The target was Transcriptional regulator, AraC domain protein, from Eubacteriales Family XIII. Incertae Sedis.

Target sequence (possibly one domain of the protein): MATLYDKNYELPKGCYGLTKPTYIVVTARIRAYPEFKRKIARIDDKSEINLTEDDILAKNCMQAFVDAIEAGTAWISEEYREPIWKYAIKHYEHGVTWEDIAEEYHYSSSHLRLQYVKFVYGVAFELGEII

Starting minibinder sequence: SEREEIGQQFKNLMDIIMDIVFEGAEDPEEKKEEAVEDLVDIFADLLGVPDEELKEEVSKRLEELGEKYGFKDYVVELLKDMTLFFLDRAKAAQ

Backbone model:
Amino acid sequence: MATLYDKNYELPKGCYGLTKPTYIVVTARIRAYPEFKRKIARIDDKSEINLTEDDILAKNCMQAFVDAIEAGTAWISEEYREPIWKYAIKHYEHGVTWEDIAEEYHYSSSHLRLQYVKFVYGVAFELGEII
Amino acid sequence: SEREEIGQQFKNLMDIIMDIVFEGAEDPEEKKEEAVEDLVDIFADLLGVPDEELKEEVSKRLEELGEKYGFKDYVVELLKDMTLFFLDRAKAAQ
């Protein structure tokens, strides 16, 4: 958390706060990260002849989400980054629960869920969803 | 004002955090509402504290709050970090 204190950064305009609906939306975007990565990779594998303008627009949009999600990891205290990231990537597609992660890393489920709030807040900030 | 918006953002984040902290508690809505109100009051009180004293005052007030509600150490540490972060932003907005 020292990096949050010590950073002198400008917040994007137009965001008025992280509400419960916005939290849910950002969480859903995080859950889509593996899908975004796979879709971007498929577009990157296309030859120039098969690459459409729609492919380029879709990739740019998904890349913006990928970039914001990856940047959001900096908001997680270093010791919790690995367990939080594992939950973020594996929860939706593989059914990994907070209890599974808590057992593996020897933290309480509640502890990890609170660290995840910091991650969601950070991603919301990087997406321009909050002030 | 930007300061008021930062204060509302703080309150909204405390709502989310307290939902998690009081999950499974008896009458969690009443306890959550009281805790969020206390956190907002702490935030408002500490806006007037000089920057060089702020970290110590945040620590003191949130350790006292943790004793009031029986919060575990990792909850208190999270609250200290987030409260200080928002206070630094709110004071800079002035």
């Amino acid at each position: 958390m020292a990096t949050l204190y010590d950073k002198n950064y400008e917040l994007p305009k137009g965001c008025y706060g992280l509400t419960k609906p916005t939290y849910i939306v950002v969480t859903a975007r995080i859950r889509a990260y593996p899908e975004f990565k796979r879709k971007i990779a498929r577009i990157d594998d296309k030859s120039e002849i098969n690459l459409t303008e729609d492919d380029i627009l879709a990739k740019n949009c998904m890349q913006a989400f990928v970039d914001a999600i990856e940047a959001g990891t900096a908001w997680i205290s270093e010791e919790y980054r690995e367990p939080i990231w594992k939950y973020a990537i594996k929860h939706y597609e593989h059914g990994v629960t907070w209890e599974d992660i808590a057992e593996e890393y020897h933290y309480s489920s509640s502890h990890l869920r609170l660290q995840y709030v910091k991650f969601v807040y950070g991603v919301a900030f990087e997406l321009g969803e909050i002030i | 004002s930007e300061r008021e918006e930062i204060g509302q953002q703080f309150k909204n984040l405390m709502d989310i955090i307290m939902d998690i902290v009081f999950e499974g508690a008896e009458d969690p809505e009443e306890k959550k509402e009281e805790a969020v109100e206390d956190l907002v009051d702490i935030f408002a009180d500490l806006l007037g504290v000089p920057d060089e004293e702020l970290k110590e005052e945040v620590s003191k007030r949130l350790e006292e709050l943790g004793e009031k509600y029986g919060f575990k150490d990792y909850v208190v540490e999270l609250l200290k970090d987030m409260t200080l972060f928002f206070l630094d932003r709110a004071k800079a907005a002035q």

All structures and binding effects below were computed, and none was measured by experiment.

## Candidate 1: E5V

The predicted affinity conferred by E5V roughly equalled that of the starting design, which served as the template. In binder helix 1, E5 had rested against target I131, whereas the shorter, uncharged valine only grazed target L11 and Y16. The glutamate's contact appeared dispensable, but the exchange brought no gain and was not kept.

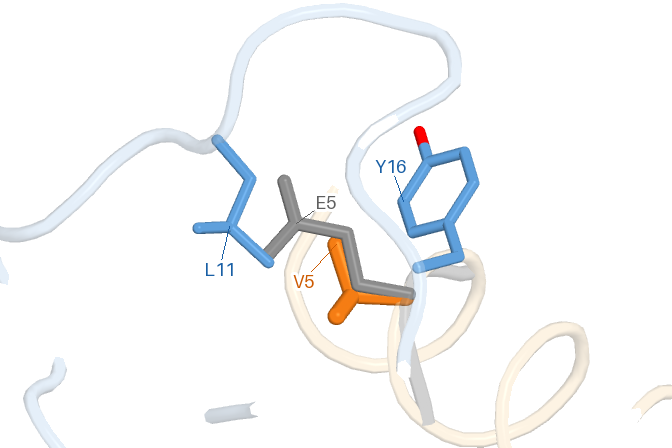
E5V near target L11 and Y16, with the old binder laid onto the new pose, the old side chain in gray, the new one in orange and target residues in blue. Each close-up shows one of several predicted models, with close polar atoms joined by dashes; the discussion ignores those that don't recur across predictions.

## Candidate 2: Y74N

Binding was modelled for Y74N, which hurt it. In binder helix 4, Y74 had hydrogen-bonded to target S108 and lain against target H111 and L114. With asparagine, the binder could not be placed reliably. Asparagine can form hydrogen bonds, but it probably lacked the reach and broad surface of tyrosine. The template was retained.

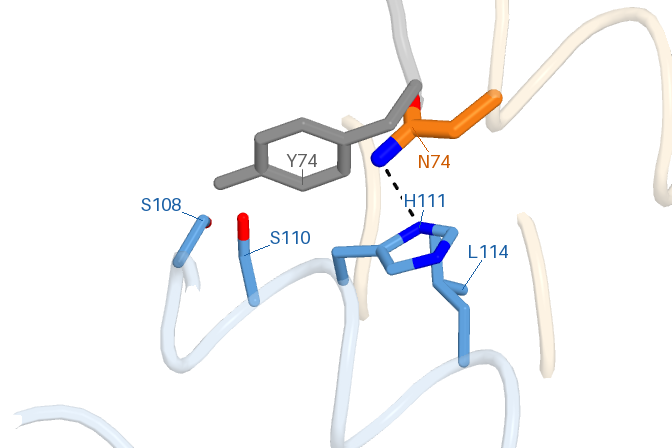
Y74N with target S108, S110, H111 and L114.

## Candidate 3: Y74H

The predicted verdict on Y74H was an impaired binder. Histidine offered both a ring and polar atoms, yet the tyrosine's contacts with target S108, H111 and L114 again gave way to an uncertain pose. A smaller polar ring seemed unable to span the same site, and Y74 stayed.

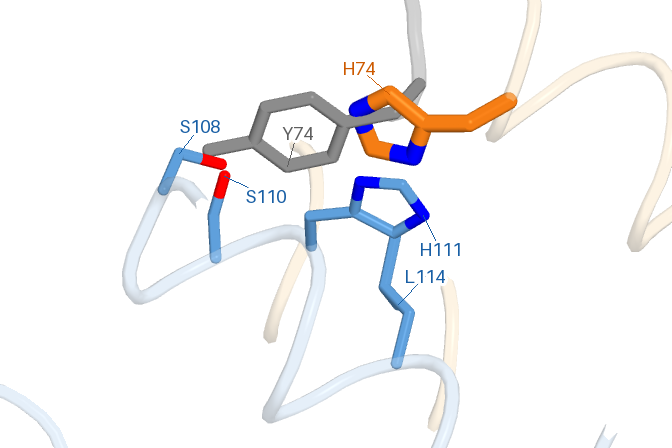
Y74H with target S108, S110, H111 and L114.

## Candidate 4: I16D

The computed affinity with I16D about matched the template's. I16, in helix 1, had sat against the hydrophobic target residues L18, Y23 and V117. Aspartate gave these up and hydrogen-bonded to target Y121. Binder V21 also lost contact with target L114, and binder F86 with target Y121. The new bond may have offset some lost packing, although the contacts did not fully explain this tolerance. I16D was set aside.

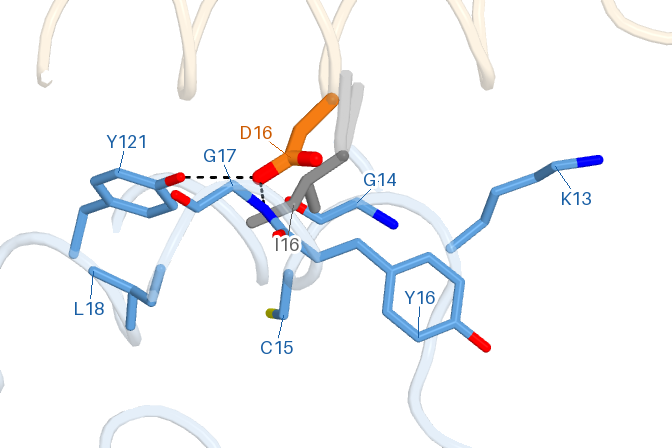
I16D with target residues K13 through L18 and Y121.

## Candidate 5: F85L

In the model, F85L neither helped nor hurt binding appreciably. F85, in helix 4, had packed against target L4 and W75, while leucine met target Y16 in a shifted pose. Binder Q9 and F86 also reached target Y16, and binder I16 reached target Y121. Meanwhile, binder V21, L78 and F86 lost their respective contacts with target L114, K118 and Y121. Gains and losses apparently balanced, and the template was unchanged.

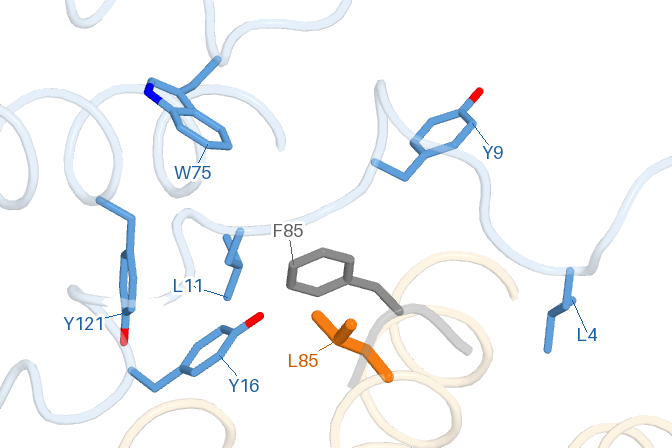
F85L with target L4, Y9, L11, Y16, W75 and Y121.

## Candidate 6: E2L

E2L was predicted to be an improved binder. E2, near the start of helix 1, had made no lasting contact with the target, and leucine only brushed target I131. Farther along the helix, binder I16 gained packing against target T19 and K20. Better seating of the helix may therefore have mattered more than the leucine's own faint contact. This candidate became the template.

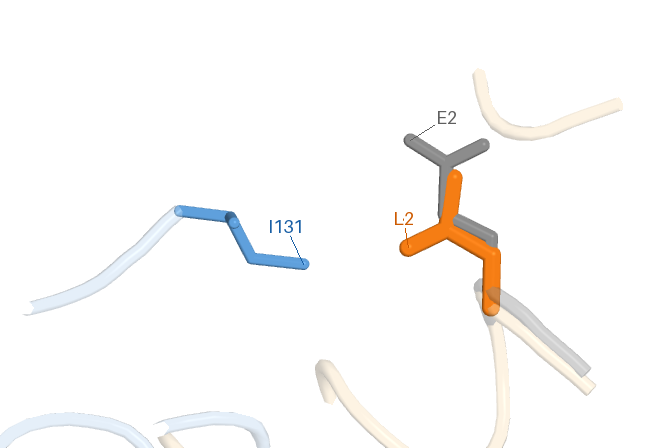
E2L with target I131.

## Candidate 7: Y74F

The expected affinity with Y74F trailed the new template's by a wide margin. Y74 had hydrogen-bonded to target S108 while packing against target S110, H111 and L114. Phenylalanine kept the ring and removed only the hydroxyl, yet no dependable pose emerged. This suggested that the hydroxyl helped anchor the ring. The mutation was dropped.

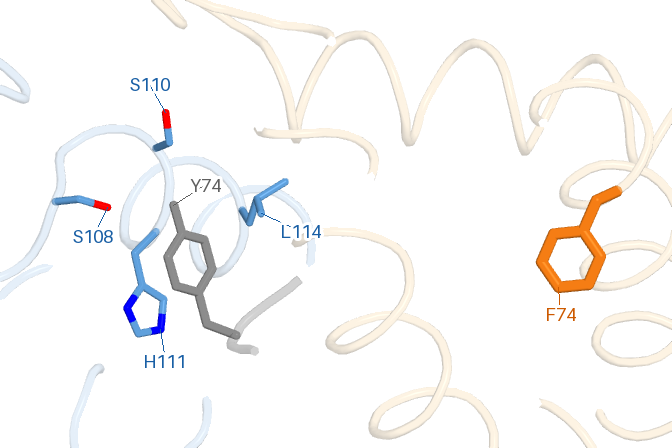
Y74F with target S108, S110, H111 and L114, the variant laid onto the earlier design's pose.

## Candidate 8: D19I

Binding was computed for D19I, which hurt it severely. D19, in helix 1, had formed a salt bridge with target K20. Isoleucine could not pair with the lysine's positive charge, and the binder's placement became uncertain. Losing that pairing and putting a hydrophobic group at a charged site may both have contributed. D19 was retained.

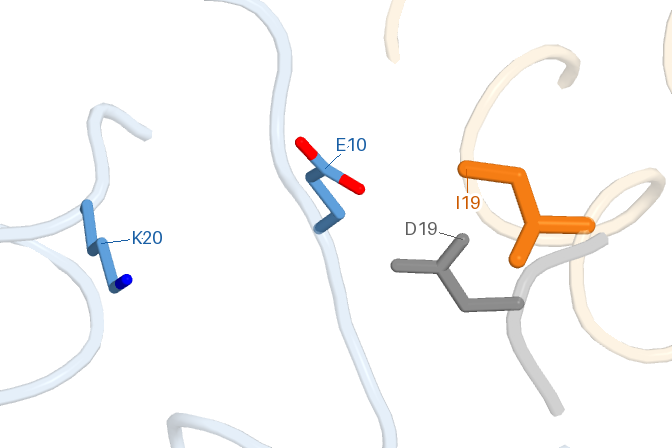
D19I with target E10 and K20.

## Candidate 9: Y74F+L78F

The predicted verdict on Y74F+L78F was a greatly impaired binder. In the template, Y74 had occupied the site at target S108, S110, H111 and L114, and L78, one helical turn away, had lain against target L114 and K118. The double mutant had no trustworthy pose and was discarded. Because Y74F alone had already caused a large predicted loss, this revealed little about L78F.

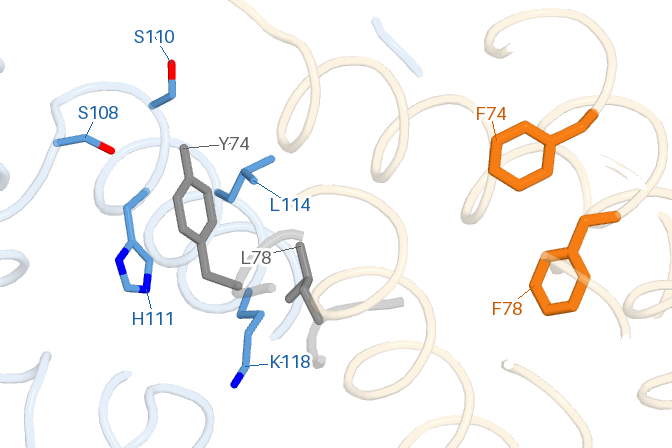
Y74F+L78F with target S108, S110, H111, L114 and K118, the variant laid onto the earlier design's pose.

## Candidate 10: D19S

The modelled affinity with D19S fell short of the template's. Serine made no persistent target contact in place of the salt bridge to target K20. Binder I16 also lost its packing against target T19 and K20, although binder M82 gained contact with target Y121. A small polar residue seemed less disruptive than isoleucine, but both results pointed to a preference for the negative charge. D19 stayed.

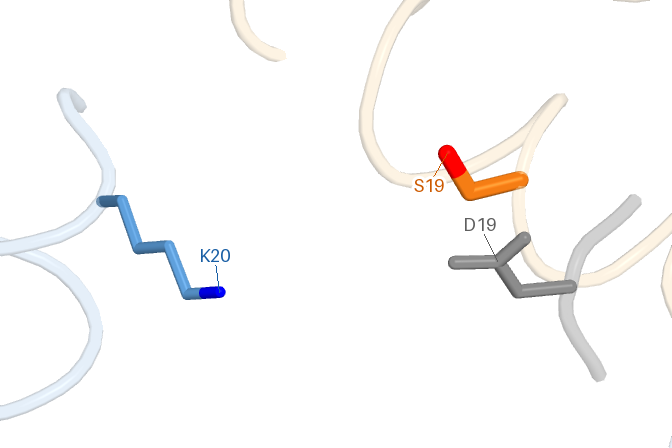
D19S with target K20.

## Candidate 11: V75I+R89L

V75I+R89L hurt predicted binding. Both positions lay in helix 4. Isoleucine at 75 skimmed target L114, much as valine had. R89 had hydrogen-bonded to target Y121 and the backbone of target I131, and had packed against I131, whereas leucine held no regular contact. Binder I16 also lost touch with target T19. Removing the arginine's bonds was the likelier cause, but neither mutation was tested alone. Neither was kept.

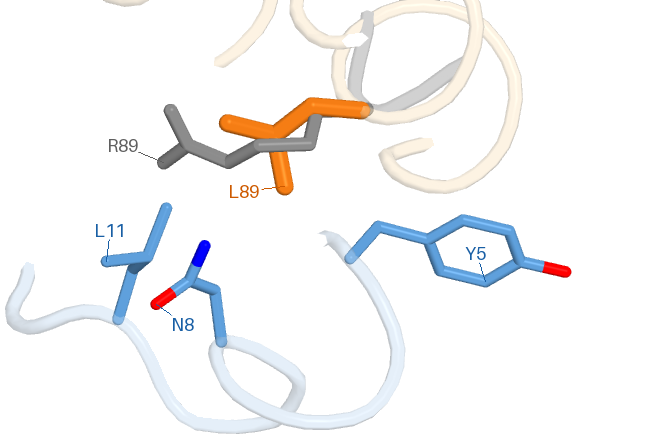
R89L with target Y5, N8 and L11, the old binder laid onto the new pose.

## Candidate 12: Y74L+L78Q

Y74L+L78Q was modelled as an impaired binder. Of the tyrosine's partners, leucine kept only target H111, losing the hydrogen bond to target S108. Glutamine at 78 left target K118, hydrogen-bonded to target Q115 and to the side chain and backbone of target H111, and packed against both residues and target L114. Binder I17 gained contact with target L114 and V117, and binder V75 with target L114, which binder V21 no longer touched. The new interactions may not have made up for the missing tyrosine, though the two effects could not be separated. The template stood.

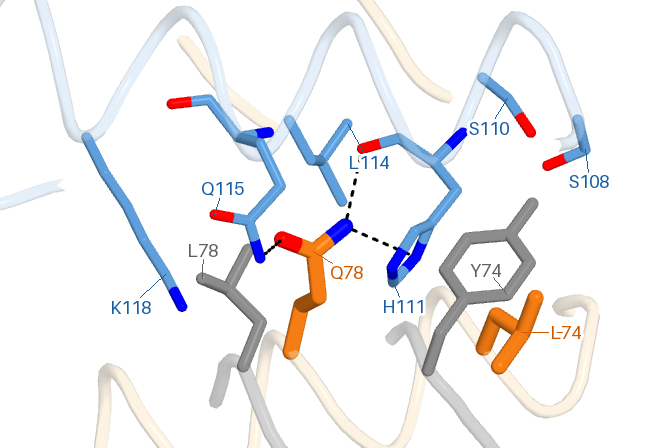
Y74L+L78Q with target S108, S110, H111, L114, Q115 and K118.

## Candidate 13: G48E+L78F

The predicted affinity conferred by G48E+L78F exceeded that of the template. Position 48, in helix 2, stayed clear of the target as either glycine or glutamate. Phenylalanine at 78 preserved the leucine's packing against target L114 and K118 and extended it to target Q115. The larger ring plausibly covered more of this target helix, while glutamate may have affected the binder's own fold, so neither could be credited alone. Both joined E2L in the template.

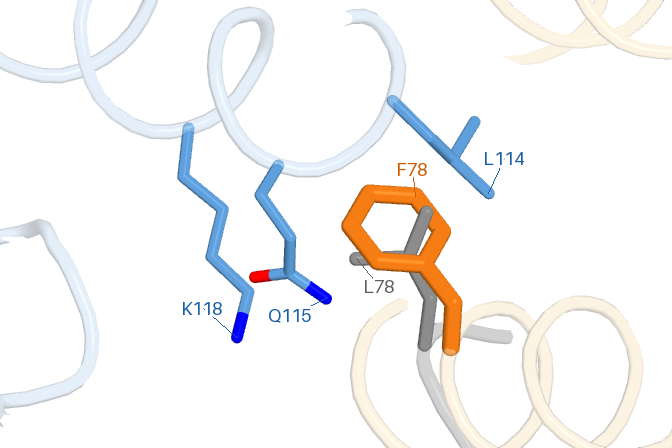
L78F with target L114, Q115 and K118.

## Candidate 14: Y74V

Binding was modelled for Y74V, which weakened it sharply. In this template, Y74 had packed against target H111 and L114, without a steady bond to target S108. Valine touched only H111. Binder F78 also lost target Q115, and binder R89 lost its hydrogen bond to target Y121. The tyrosine's bulk thus appeared to matter too, perhaps by positioning helix 4 along its length. Y74V was not adopted.

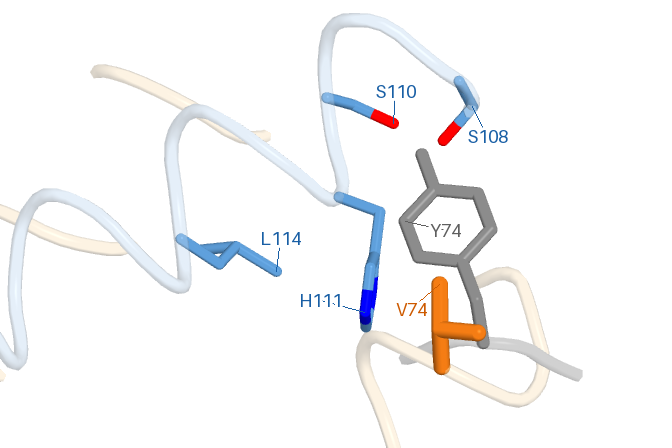
Y74V with target S108, S110, H111 and L114.

## Candidate 15: A90V

The computed verdict on A90V was an improved binder. Neither alanine nor valine engaged the target from this position late in helix 4. The gains appeared in helix 1, where binder Q8 packed against target Y16 and binder Q9 hydrogen-bonded to the backbone of target C15. Valine may have adjusted how the binder's helices fitted together, but the contacts did not establish a mechanism. A90V was carried forward.

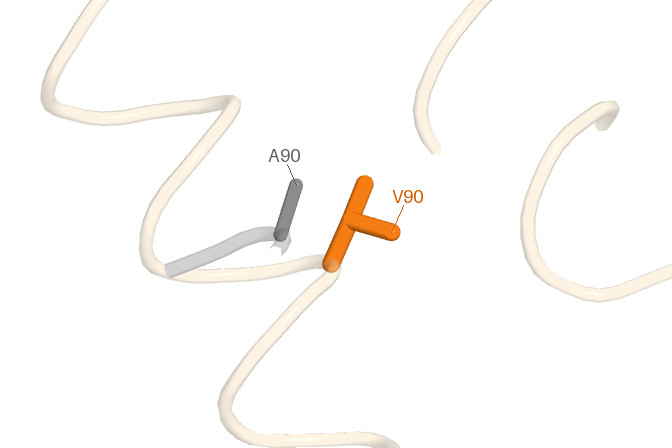
A90V, with no target residue close enough to be drawn.

## Candidate 16: Y74F

On the updated template, the expected affinity with Y74F fell far behind. Y74 had hydrogen-bonded to target S108 and packed against target S110, H111 and L114, while phenylalanine met only H111 in a shifted pose. Binder Q9 lost its bond to the target C15 backbone, and binder I16 lost target T19. Removing the hydroxyl seemed to disturb even distant contacts, and tyrosine was retained.

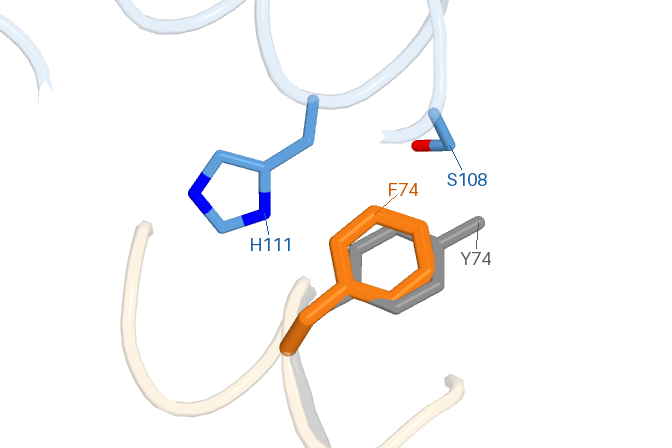
Y74F with target S108 and H111, the old binder laid onto the new pose.

## Final design

The best design was candidate 15, carrying E2L+G48E+L78F+A90V. It was predicted to bind far better than the starting design, and its interface was modelled with confidence.

Final sequence: SLREEIGQQFKNLMDIIMDIVFEGAEDPEEKKEEAVEDLVDIFADLLEVPDEELKEEVSKRLEELGEKYGFKDYVVEFLKDMTLFFLDRVKAAQ

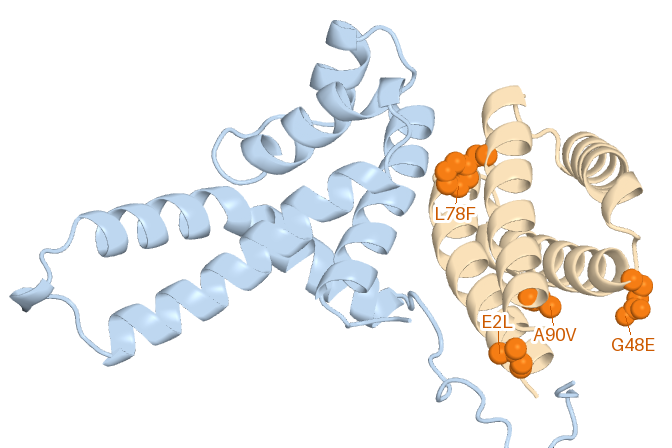
The whole final complex, with the target in pale blue, the binder in pale orange and side chains that differ from the start as orange spheres.

## What the predictions favored

The predictions most consistently favored tyrosine at binder position 74, with its ring against target S110, H111 and L114 and its hydroxyl toward target S108. Further along helix 4, they favored a large hydrophobic residue at 78 against target L114, Q115 and K118, and arginine at 89 bonding to target Y121 and the I131 backbone. Evidence for those two came only from paired mutations.

In helix 1, they favored a negative charge at 19 opposite target K20. Binder Q8, Q9 and N12 engaged the target loop around Y16, and binder E23 paired with target R113, though none was varied. Binder L13, I16, I20, M82, F85 and F86 supplied further packing, with I16D and F85L tolerated, as was E5V. Leucine at 2 and valine at 90 improved predicted binding despite little or no direct contact.

The changes to avoid, by these predictions, were replacing Y74, even with phenylalanine, removing the charge at 19, especially for a hydrophobic side chain, and probably giving up the hydrogen bonds of R89.